Sixteen mutation designs for an antibody against a bacterial glutaredoxin

The target is a bacterial glutaredoxin, with this sequence: MPPVVIYTTAWCPYCIRAKQLLQRKGVDFQEIACDGKPELRAELARKAGSTTVPQIWIGETHVGGCDDLHALERAGKLDALLSA
The starting antibody, heavy chain then light chain, each numbered sequentially from its own first residue: VH: EVQLQQSGAELVRPGASVKLSCTASGFSIKLYVMHWVKQRPEQGLEWIGRILPLNGLTEYDPSFQGKATITADTSSNTAYLELSSLTSEDTAVYYCTRYDHYDDTVDIYWGQGTSVTVSS VL: DIQMTQSPASLSASVGETVTITCRASGNIGNDLAWYQQKQGKSPQLLVYNANKLDDGVPSRFSGSGSGTQYSLKINSLQPEDFGSYYCQHYDEDGRLTFGGGTKLEVK

Predicted structure:
């Protein structure tokens, strides 16, 4: 299973929804909390092209945010990405 | 269409409690942070606090700790503000608001306000 | 915590005049600032966000400017419907809302 990383903040409802989907898949993801850490937000701008959260990586693949993660699930593509 | 419909005006006695409601339509409140704001006559806007209904997380401005209790019922799509031990300082209009900030955009929706009058 | 100091507290002006309302933050807020108009008996309505971006449907006679700790709302050529109260508001990185004290704009 490739490493899964999610960038979050505490007051982000979409972050909670994204984690819930990953938890339903049995994923042991790493959460990087961005609260009060502007350097991490700047890092997101460079790596993801957006300062918004959540931002999700599966291995080296940048999935995007909550909507992108759920779109992969609806398309039946999330399980394959998690198994790579 | 996003709307926040607040409960009607309240006339209450000192020492009582009141519970105000804010019912959302056009979106589910569990996907958003809901805020409450106070405006006393001839005074500005004061942030009371917020709730994330999805997990029940709340936060209050220190001046409202012990005065205000914010709750939500996701099944009725309604946020609540309860004010306890009412005094004349609690006479105000109370607003609920959904405040969202994404990238370069801001989406803000305000309820119409609920007037609370505390009189003896 | 960031404090917002808004001035003036009240302002009298005539239709056709240009007015400016200012808001000073106690620290750098990175343009995370909004301006609202509030008519008597109504809820606040967004005019400007991110310091200088005009909300959809807001007349172009409104403009926001500033950076760092100093911000302004300018209203060119006042119209009768522009009288009311104005508030600046900072939104911090945690999503807390901080309001300026307000400016009451009255017809002279």
């Amino acid at each position: 299973m490739p490493p899964v990383v999610i960038y979050t903040t505490a007051w982000c409802p979409y972050c909670i929804r994204a984690k819930q989907l990953l938890q339903r898949k049995g994923v042991d993801f790493q959460e990087i909390a961005c609260d009060g850490k502007p350097e991490l937000r700047a890092e997101l701008a460079r790596k993801a092209g957006s300062t918004t959260v959540p931002q999700i990586w599966i291995g080296e693949t940048h999935v995007g945010g909550c909507d992108d993660l759920h779109a992969l699930e609806r398309a039946g593509k999330l399980d394959a990405l998690l198994s790579a | 269409e996003v709307q926040l419909q607040q409960s009607g005006a309240e006339l209450v006695r000192p020492g009582a409690s009141v519970k105000l409601s804010c019912t959302a339509s056009g979106f589910s409140i569990k996907l958003y942070v809901m805020h409450w704001v106070k405006q006393r006559p001839e005074q500005g806007l004061e942030w009371i606090g917020r709730i994330l209904p999805l997990n029940g997380l709340t936060e209050y401005d220190p001046s409202f700790q012990g005065k205000a209790t914010i709750t939500a019922d996701t099944s009725s799509n309604t946020a609540y503000l309860e004010l306890s031990s009412l005094t004349s300082e609690d006479t105000a209009v109370y607003y609920c608001t959904r405040y969202d900030h994404y990238d370069d955009t801001v989406d803000i929706y305000w309820g119409q306000g609920t007037s609370v009058t505390v009189s003896s | 915590d960031i404090q917002m100091t808004q001035s003036p507290a009240s302002l009298s002006a005539s239709v056709g005049e240009t007015v400016t309302i200012t808001c000073r933050a106690s620290g750098n807020i990175g343009n995370d600032l909004a301006w609202y108009q509030q008519k008597q008996g109504k809820s606040p309505q967004l005019l400007v966000y991110n310091a200088n971006k005009l909300d959809d449907g807001v007349p172009s006679r409104f403009s926001g400017s500033g950076s760092g700790t100093q911000y302004s709302l300018k209203i060119n050529s006042l119209q009768p419907e522009d009288f009311g109260s104005y508030y600046c508001q900072h939104y911090d990185e945690d999503g807390r809302l901080t309001f300026g004290g307000g400016t009451k704009l009255e017809v002279k």
Everything reported here about structure or binding is computed, not measured: each effect is a call based on how a structure prediction model scored the modelled interface.

The heavy-chain arginine 50 to leucine variant was predicted to bind the target far worse than the starting design, so the starting design remained the parent. Arg50 sits in CDR-H2, and in the parent it lay against target Trp11. The model could not place Leu50 with any confidence, so no replacement contact can be described. A likely reason is that arginine offers a long, positively charged side chain that pairs well with an aromatic ring, whereas leucine is shorter and uncharged.

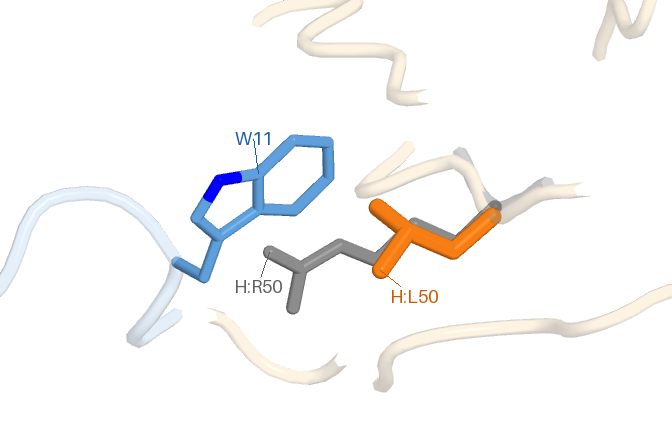
Heavy-chain arginine 50 to leucine beside target Trp11, with the old side chain in gray, the new one in orange and the target residue in blue. These views use one predicted model apiece and draw its polar contacts as dashes; the text counts only contacts that most of the models share.

Heavy-chain leucine 52 to phenylalanine and light-chain glutamate 93 to isoleucine, made together in the binder, were predicted to produce tighter binding than the starting design, and this pair became the new parent. Leu52, in CDR-H2, already touched target Trp11, Pro13 and Ile16; Phe52 kept all three and added Cys12. Glu93, in CDR-L3, had no steady contact with the target, while Ile93 rested on target Cys34 and Val53. Elsewhere, the heavy-chain Asn55 side chain gained a hydrogen bond to the backbone of target Ala10, and heavy-chain His101 came to rest on target Thr52. Heavy-chain Asp103 also moved close to target Asp67, a pairing of like charges that would not be expected to help by itself. The gain probably reflects the larger nonpolar contact area, but the two mutations were not tested apart, so neither can be given the credit.

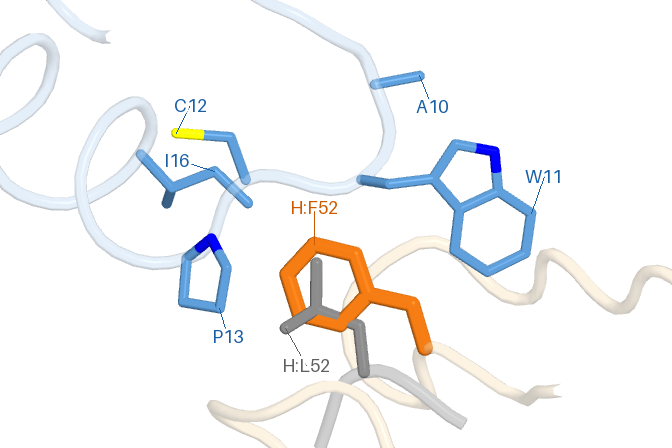
Heavy-chain leucine 52 to phenylalanine, shown with target Ala10, Trp11, Cys12, Pro13 and Ile16.

The next design carried two CDR-H2 mutations, heavy-chain isoleucine 51 to valine and heavy-chain leucine 57 to serine. They were expected to render the binder far less potent at binding the target, and the parent was kept. In the parent, Leu57 lay against target Ala10 and Trp11, while Ile51 only grazed Trp11. Neither new side chain could be positioned reliably in the model. Serine is small and polar, so it would be a poor substitute for leucine against a tryptophan, and that may be the larger part of the loss. Valine is a much milder change from isoleucine, but the pair was tested only as a pair.

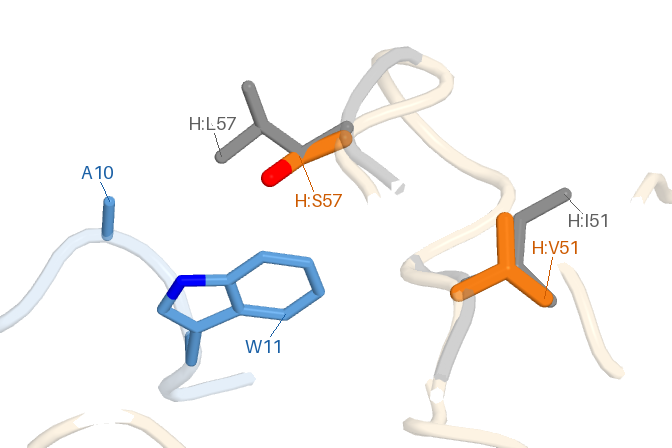
Heavy-chain leucine 57 to serine and isoleucine 51 to valine, shown with target Ala10 and Trp11.

With heavy-chain threonine 58 to isoleucine in the binder, the complex with the target was predicted to be more stable, and the mutation was carried forward. Position 58 is also in CDR-H2, at the margin of the contact with target Trp11. Thr58 made only a glancing contact with that residue, and Ile58 did the same. The listed contacts therefore do not explain the improvement. All that can be said is that a larger, wholly nonpolar side chain was accepted here, beside an aromatic residue.

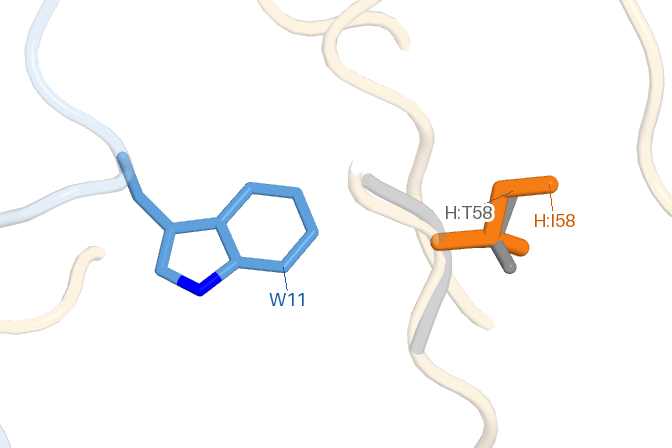
Heavy-chain threonine 58 to isoleucine, shown with target Trp11.

The heavy-chain glutamate 59 to isoleucine variant was predicted to bind the target far worse, and the parent stood. This is the neighboring position, and the chemical change again runs from polar to nonpolar. Glu59 lay against target Trp11, and so did Ile59. The variant even gained contacts elsewhere: heavy-chain Asp103 touched target Gly65, and its side chain formed a hydrogen bond to the backbone of target Cys66. The contacts do not account for so large a loss. What the mutation removed was a negative charge, so the charge or polarity of Glu59 may matter in a way the contact list does not show.

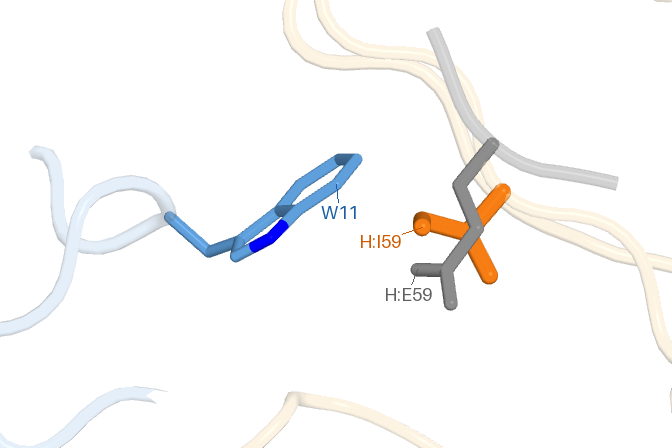
Heavy-chain glutamate 59 to isoleucine, shown with target Trp11.

Heavy-chain arginine 50 to isoleucine and heavy-chain phenylalanine 52 to histidine, when compared with the parent, were predicted to produce far looser binding, and neither was kept. Arg50 was still lying against target Trp11, and Phe52 now reached target Ala10, Trp11, Cys12, Pro13 and Ile16. The model gave no trustworthy placement for either replacement. Histidine is smaller and more polar than phenylalanine, which suits a largely nonpolar patch less well. Isoleucine, like the leucine tried earlier at position 50, lacks arginine's charge and length. The design cannot say how much of the loss belongs to each change.

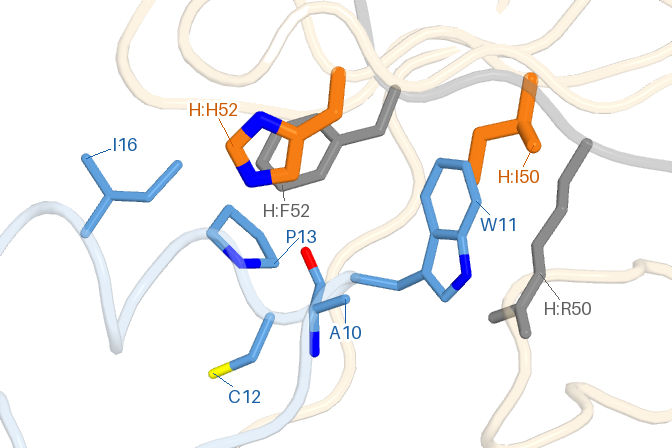
Heavy-chain phenylalanine 52 to histidine and arginine 50 to isoleucine, shown with target Ala10, Trp11, Cys12, Pro13 and Ile16.

Heavy-chain leucine 31 to valine was expected to render the binder neither more nor less potent at binding the target, and the parent was left unchanged. Leu31 is in CDR-H1, where it made only slight contact with target Pro13 and Arg17. Val31 made the same slight contacts. Trimming a nonpolar side chain that hardly engages the target would be expected to change little.

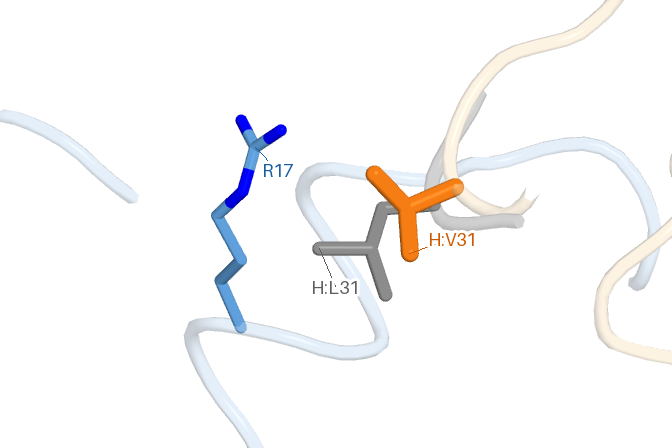
Heavy-chain leucine 31 to valine, shown with target Arg17.

With heavy-chain tyrosine 102 to histidine in the binder, the complex with the target was modelled as more stable, and this design became the parent. Tyr102 is in CDR-H3 and lay against target Tyr14. His102 kept that contact and added a hydrogen bond to the same residue. Nearby, heavy-chain Asp103 came to touch target Gly65, and its side chain gained a hydrogen bond to the backbone of target Cys66. One plausible reading is that histidine, being both aromatic and polar, could stack against the tyrosine while also bonding to it.

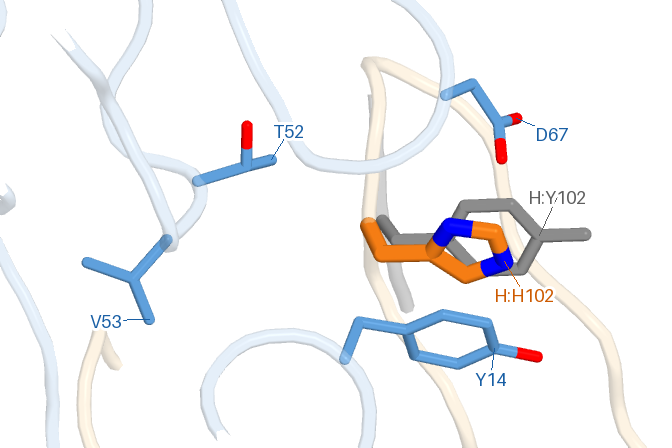
Heavy-chain tyrosine 102 to histidine, shown with target Tyr14, Thr52, Val53 and Asp67.

The variant combining heavy-chain arginine 50 to tyrosine with heavy-chain aspartate 103 to histidine was predicted to bind the target far worse, and the parent was retained. Arg50 had its usual contact with target Trp11. Asp103, in CDR-H3, touched target Gly65 and Asp67, and its side chain was hydrogen-bonded to the backbone of target Cys66 and Asp67, despite the like charges of target Asp67 and Asp68 close by. Neither new side chain received a dependable position. Tyrosine is aromatic but uncharged, so an aromatic ring at position 50 evidently did not rescue the design. Histidine at 103 might have been expected to ease the charge repulsion, yet it would also give up the carboxylate that made those hydrogen bonds. The two effects cannot be separated here.

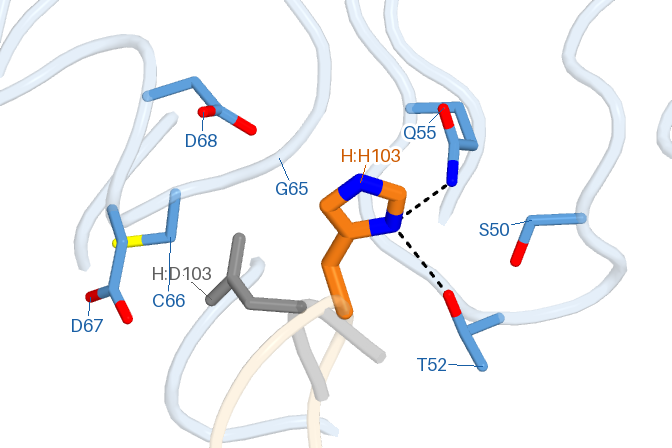
Heavy-chain aspartate 103 to histidine, shown with target Ser50, Thr52, Gln55, Gly65, Cys66, Asp67 and Asp68.

Heavy-chain arginine 98 to aspartate in the binder, when compared with the parent, was predicted to produce looser binding, and it was not carried forward. Arg98 lies at the start of CDR-H3 and made marginal contact with target Tyr14; Asp98 made no steady contact at all. Heavy-chain Tyr32 gained a contact with Tyr14, but heavy-chain Asp104 lost its hydrogen bond to target Ser50. The mutation swaps a long positive side chain for a short negative one, and that reversal may have disturbed the loop as much as it cost direct contact.

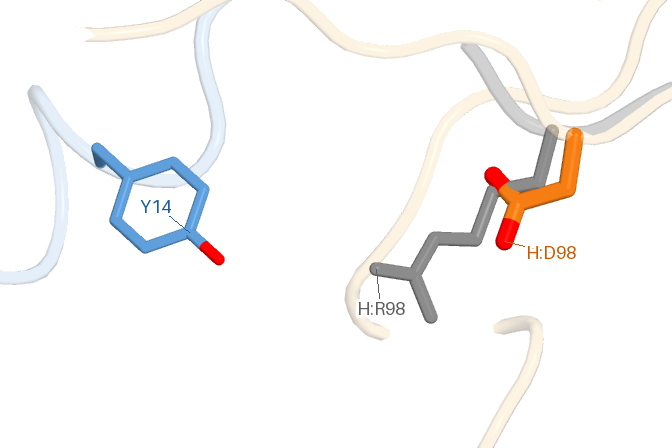
Heavy-chain arginine 98 to aspartate, shown with target Tyr14.

Two heavy-chain mutations came next, isoleucine 29 to valine in CDR-H1 and aspartate 104 to glycine in CDR-H3. Together they were expected to render the binder more potent at binding the target, and both entered the parent. Position 29 had no steady contact with the target before or after. Asp104 had been hydrogen-bonded to target Ser50; Gly104 gave that up, but its backbone formed a hydrogen bond to target Thr52. The backbone of heavy-chain Asp103 also bonded to Thr52, Asp103 added a contact with target Cys66, and heavy-chain Tyr32 came to lie against target Tyr14. Glycine's flexibility may have let the loop settle closer to Thr52, though the pair was not split, so the credit stays shared.

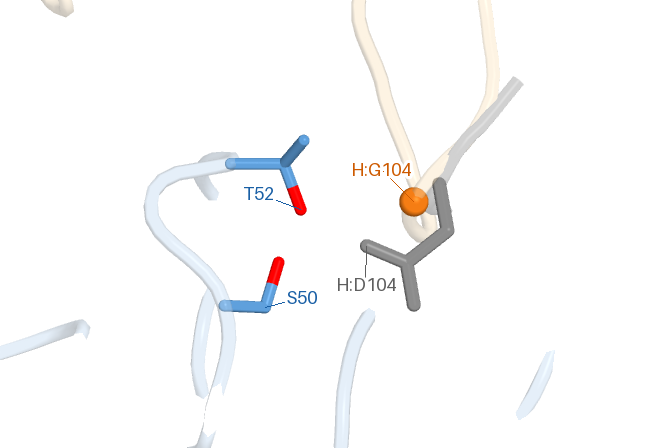
Heavy-chain aspartate 104 to glycine, shown with target Ser50 and Thr52.

With heavy-chain aspartate 103 to glutamate in the binder, the complex with the target was predicted to be less stable, so the parent kept its aspartate. Glu103 preserved much of what Asp103 did: it touched target Gly65 and Asp67, and its side chain still bonded to the backbone of Cys66 and Asp67. The contact with Cys66 went, however, as did the backbone hydrogen bonds to target Thr52 from both position 103 and Gly104. The charge is the same in both residues, so the likely problem is glutamate's extra length, which the loop seems to have absorbed by shifting.

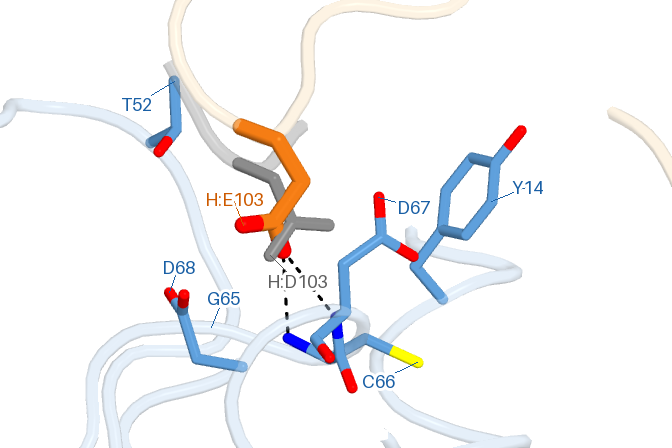
Heavy-chain aspartate 103 to glutamate, shown with target Tyr14, Thr52, Gly65, Cys66, Asp67 and Asp68.

The variant with heavy-chain serine 28 to threonine and heavy-chain valine 106 to isoleucine was predicted to bind the target about as well as the parent, which was kept. Position 28 is in CDR-H1 and position 106 is toward the end of CDR-H3. None of the four side chains, old or new, had a steady contact with the target. Each mutation adds little bulk and keeps the general character of the residue, which fits the flat result.

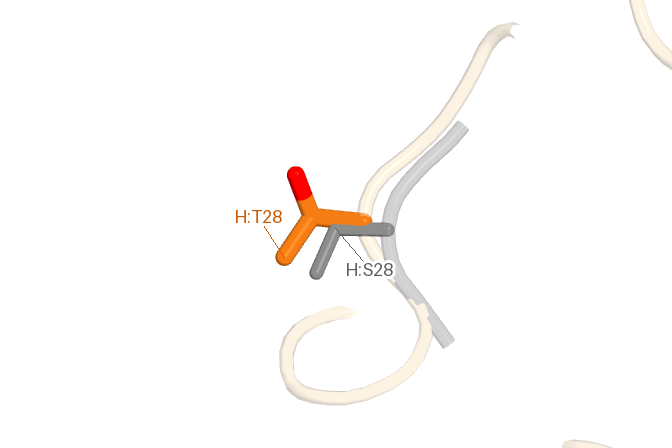
Heavy-chain serine 28 to threonine, with no target residue close enough to be drawn.

Heavy-chain aspartate 103 to glutamate, this time joined by light-chain glycine 95 to alanine, was predicted to produce far looser binding than the parent, and the pair was dropped. Glu103 had more side-chain hydrogen bonds than Asp103, reaching the backbone of target Gly65, Cys66, Asp67 and Asp68, and heavy-chain His102 gained one to Asp67. Against that, both backbone bonds to target Thr52 disappeared, heavy-chain Tyr32 left target Tyr14, and light-chain Asp94 left target Asp35. Light-chain position 95, in CDR-L3, touched nothing steadily with either residue. Since glutamate alone had cost less in the same parent, the alanine probably added to the damage, perhaps by restricting a loop that relied on glycine's flexibility.

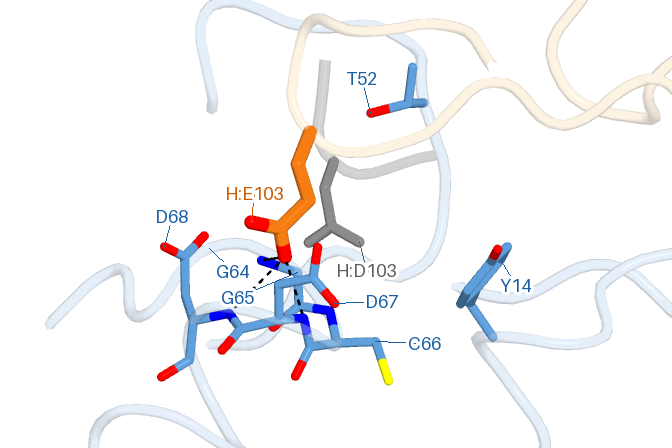
Heavy-chain aspartate 103 to glutamate, shown with target Tyr14, Thr52, Gly64, Gly65, Cys66, Asp67 and Asp68.

Heavy-chain histidine 102 to tyrosine was expected to render the binder less potent at binding the target, and histidine stayed. His102 lay against target Tyr14 in this parent. Tyr102 made more contacts, touching target Cys12, Pro13, Tyr14 and Val53, with a side-chain hydrogen bond to the backbone of Trp11. Heavy-chain Asp103 shifted too, gaining contacts with target Tyr14 and Pro54 and a backbone-to-backbone hydrogen bond with Val53. In exchange, heavy-chain Tyr32 and Asp100 both lost Tyr14, and heavy-chain Val33 lost Pro13. The bulkier tyrosine may have displaced neighbors that together were worth more than its own new contacts.

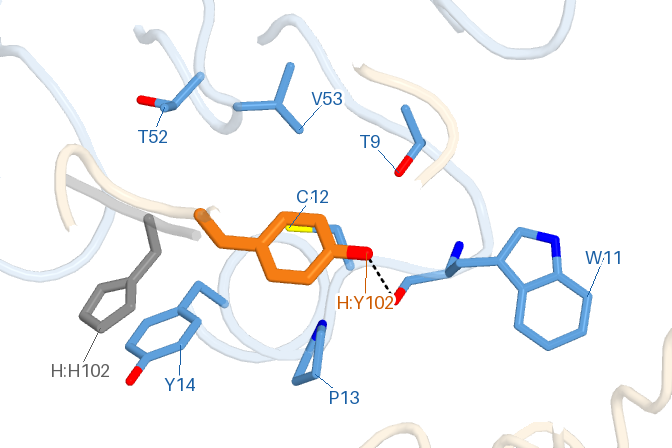
Heavy-chain histidine 102 to tyrosine, shown with target Thr9, Trp11, Cys12, Pro13, Tyr14, Thr52 and Val53.

With heavy-chain leucine 31 to tyrosine in the binder, the complex with the target was predicted to be about as stable as before, and the parent was unchanged. Leu31 brushed target Pro13 and Arg17, and Tyr31 did no more than that. Even a large aromatic side chain found nothing further to hold at this edge of the interface.

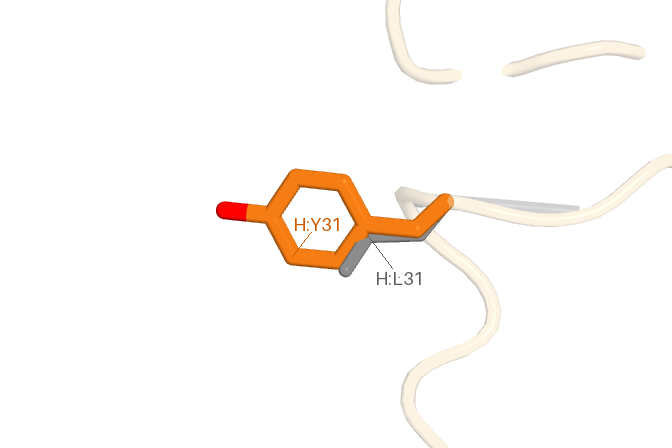
Heavy-chain leucine 31 to tyrosine, with no target residue close enough to be drawn.

The best design overall was therefore the one that gained aspartate 104 to glycine and isoleucine 29 to valine. It also carried phenylalanine 52, isoleucine 58 and histidine 102 in the heavy chain and isoleucine 93 in the light chain, and it was predicted to bind far better than the starting design: VH: EVQLQQSGAELVRPGASVKLSCTASGFSVKLYVMHWVKQRPEQGLEWIGRIFPLNGLIEYDPSFQGKATITADTSSNTAYLELSSLTSEDTAVYYCTRYDHHDGTVDIYWGQGTSVTVSS VL: DIQMTQSPASLSASVGETVTITCRASGNIGNDLAWYQQKQGKSPQLLVYNANKLDDGVPSRFSGSGSGTQYSLKINSLQPEDFGSYYCQHYDIDGRLTFGGGTKLEVK

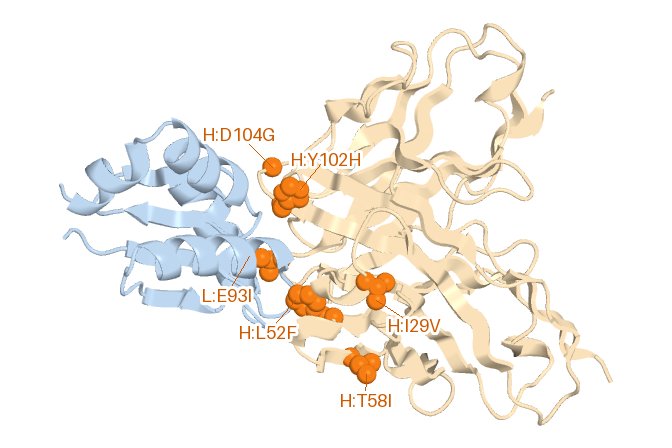
The whole final complex, with the target in pale blue, the binder in pale orange and the side chains that differ from the start as orange spheres.

Taken together, the predictions favor a binder that surrounds target Trp11 with CDR-H2. Heavy-chain position 50 wants arginine: leucine alone was far worse, and isoleucine and tyrosine each appeared in designs that fell just as hard. Position 52 appears to want a large nonpolar side chain, with phenylalanine favored and histidine doubtful, though both were tested only alongside other changes. Position 57 probably needs to stay nonpolar, with the same caution. Position 58 accepted isoleucine with a gain, whereas position 59 should keep its glutamate, even though the contacts do not show why.

In CDR-H3, position 102 favors histidine over tyrosine against target Tyr14, a preference seen in both directions. Position 103 favors aspartate, whose side chain reaches the backbone around target Cys66 and Asp67; glutamate keeps the charge but was worse, and histidine came only in a failed pair. Glycine at 104 looks helpful for backbone bonding to target Thr52, and arginine at 98 should not become aspartate. In the light chain, isoleucine at 93 is a reasonable choice against target Cys34 and Val53, and glycine at 95 is best left alone, both with some doubt. Heavy-chain position 31 tolerated valine and tyrosine alike, so it offers freedom but little expected gain. The broader caution is that a longer list of contacts did not guarantee a better prediction: what a mutation displaces nearby can outweigh what it adds.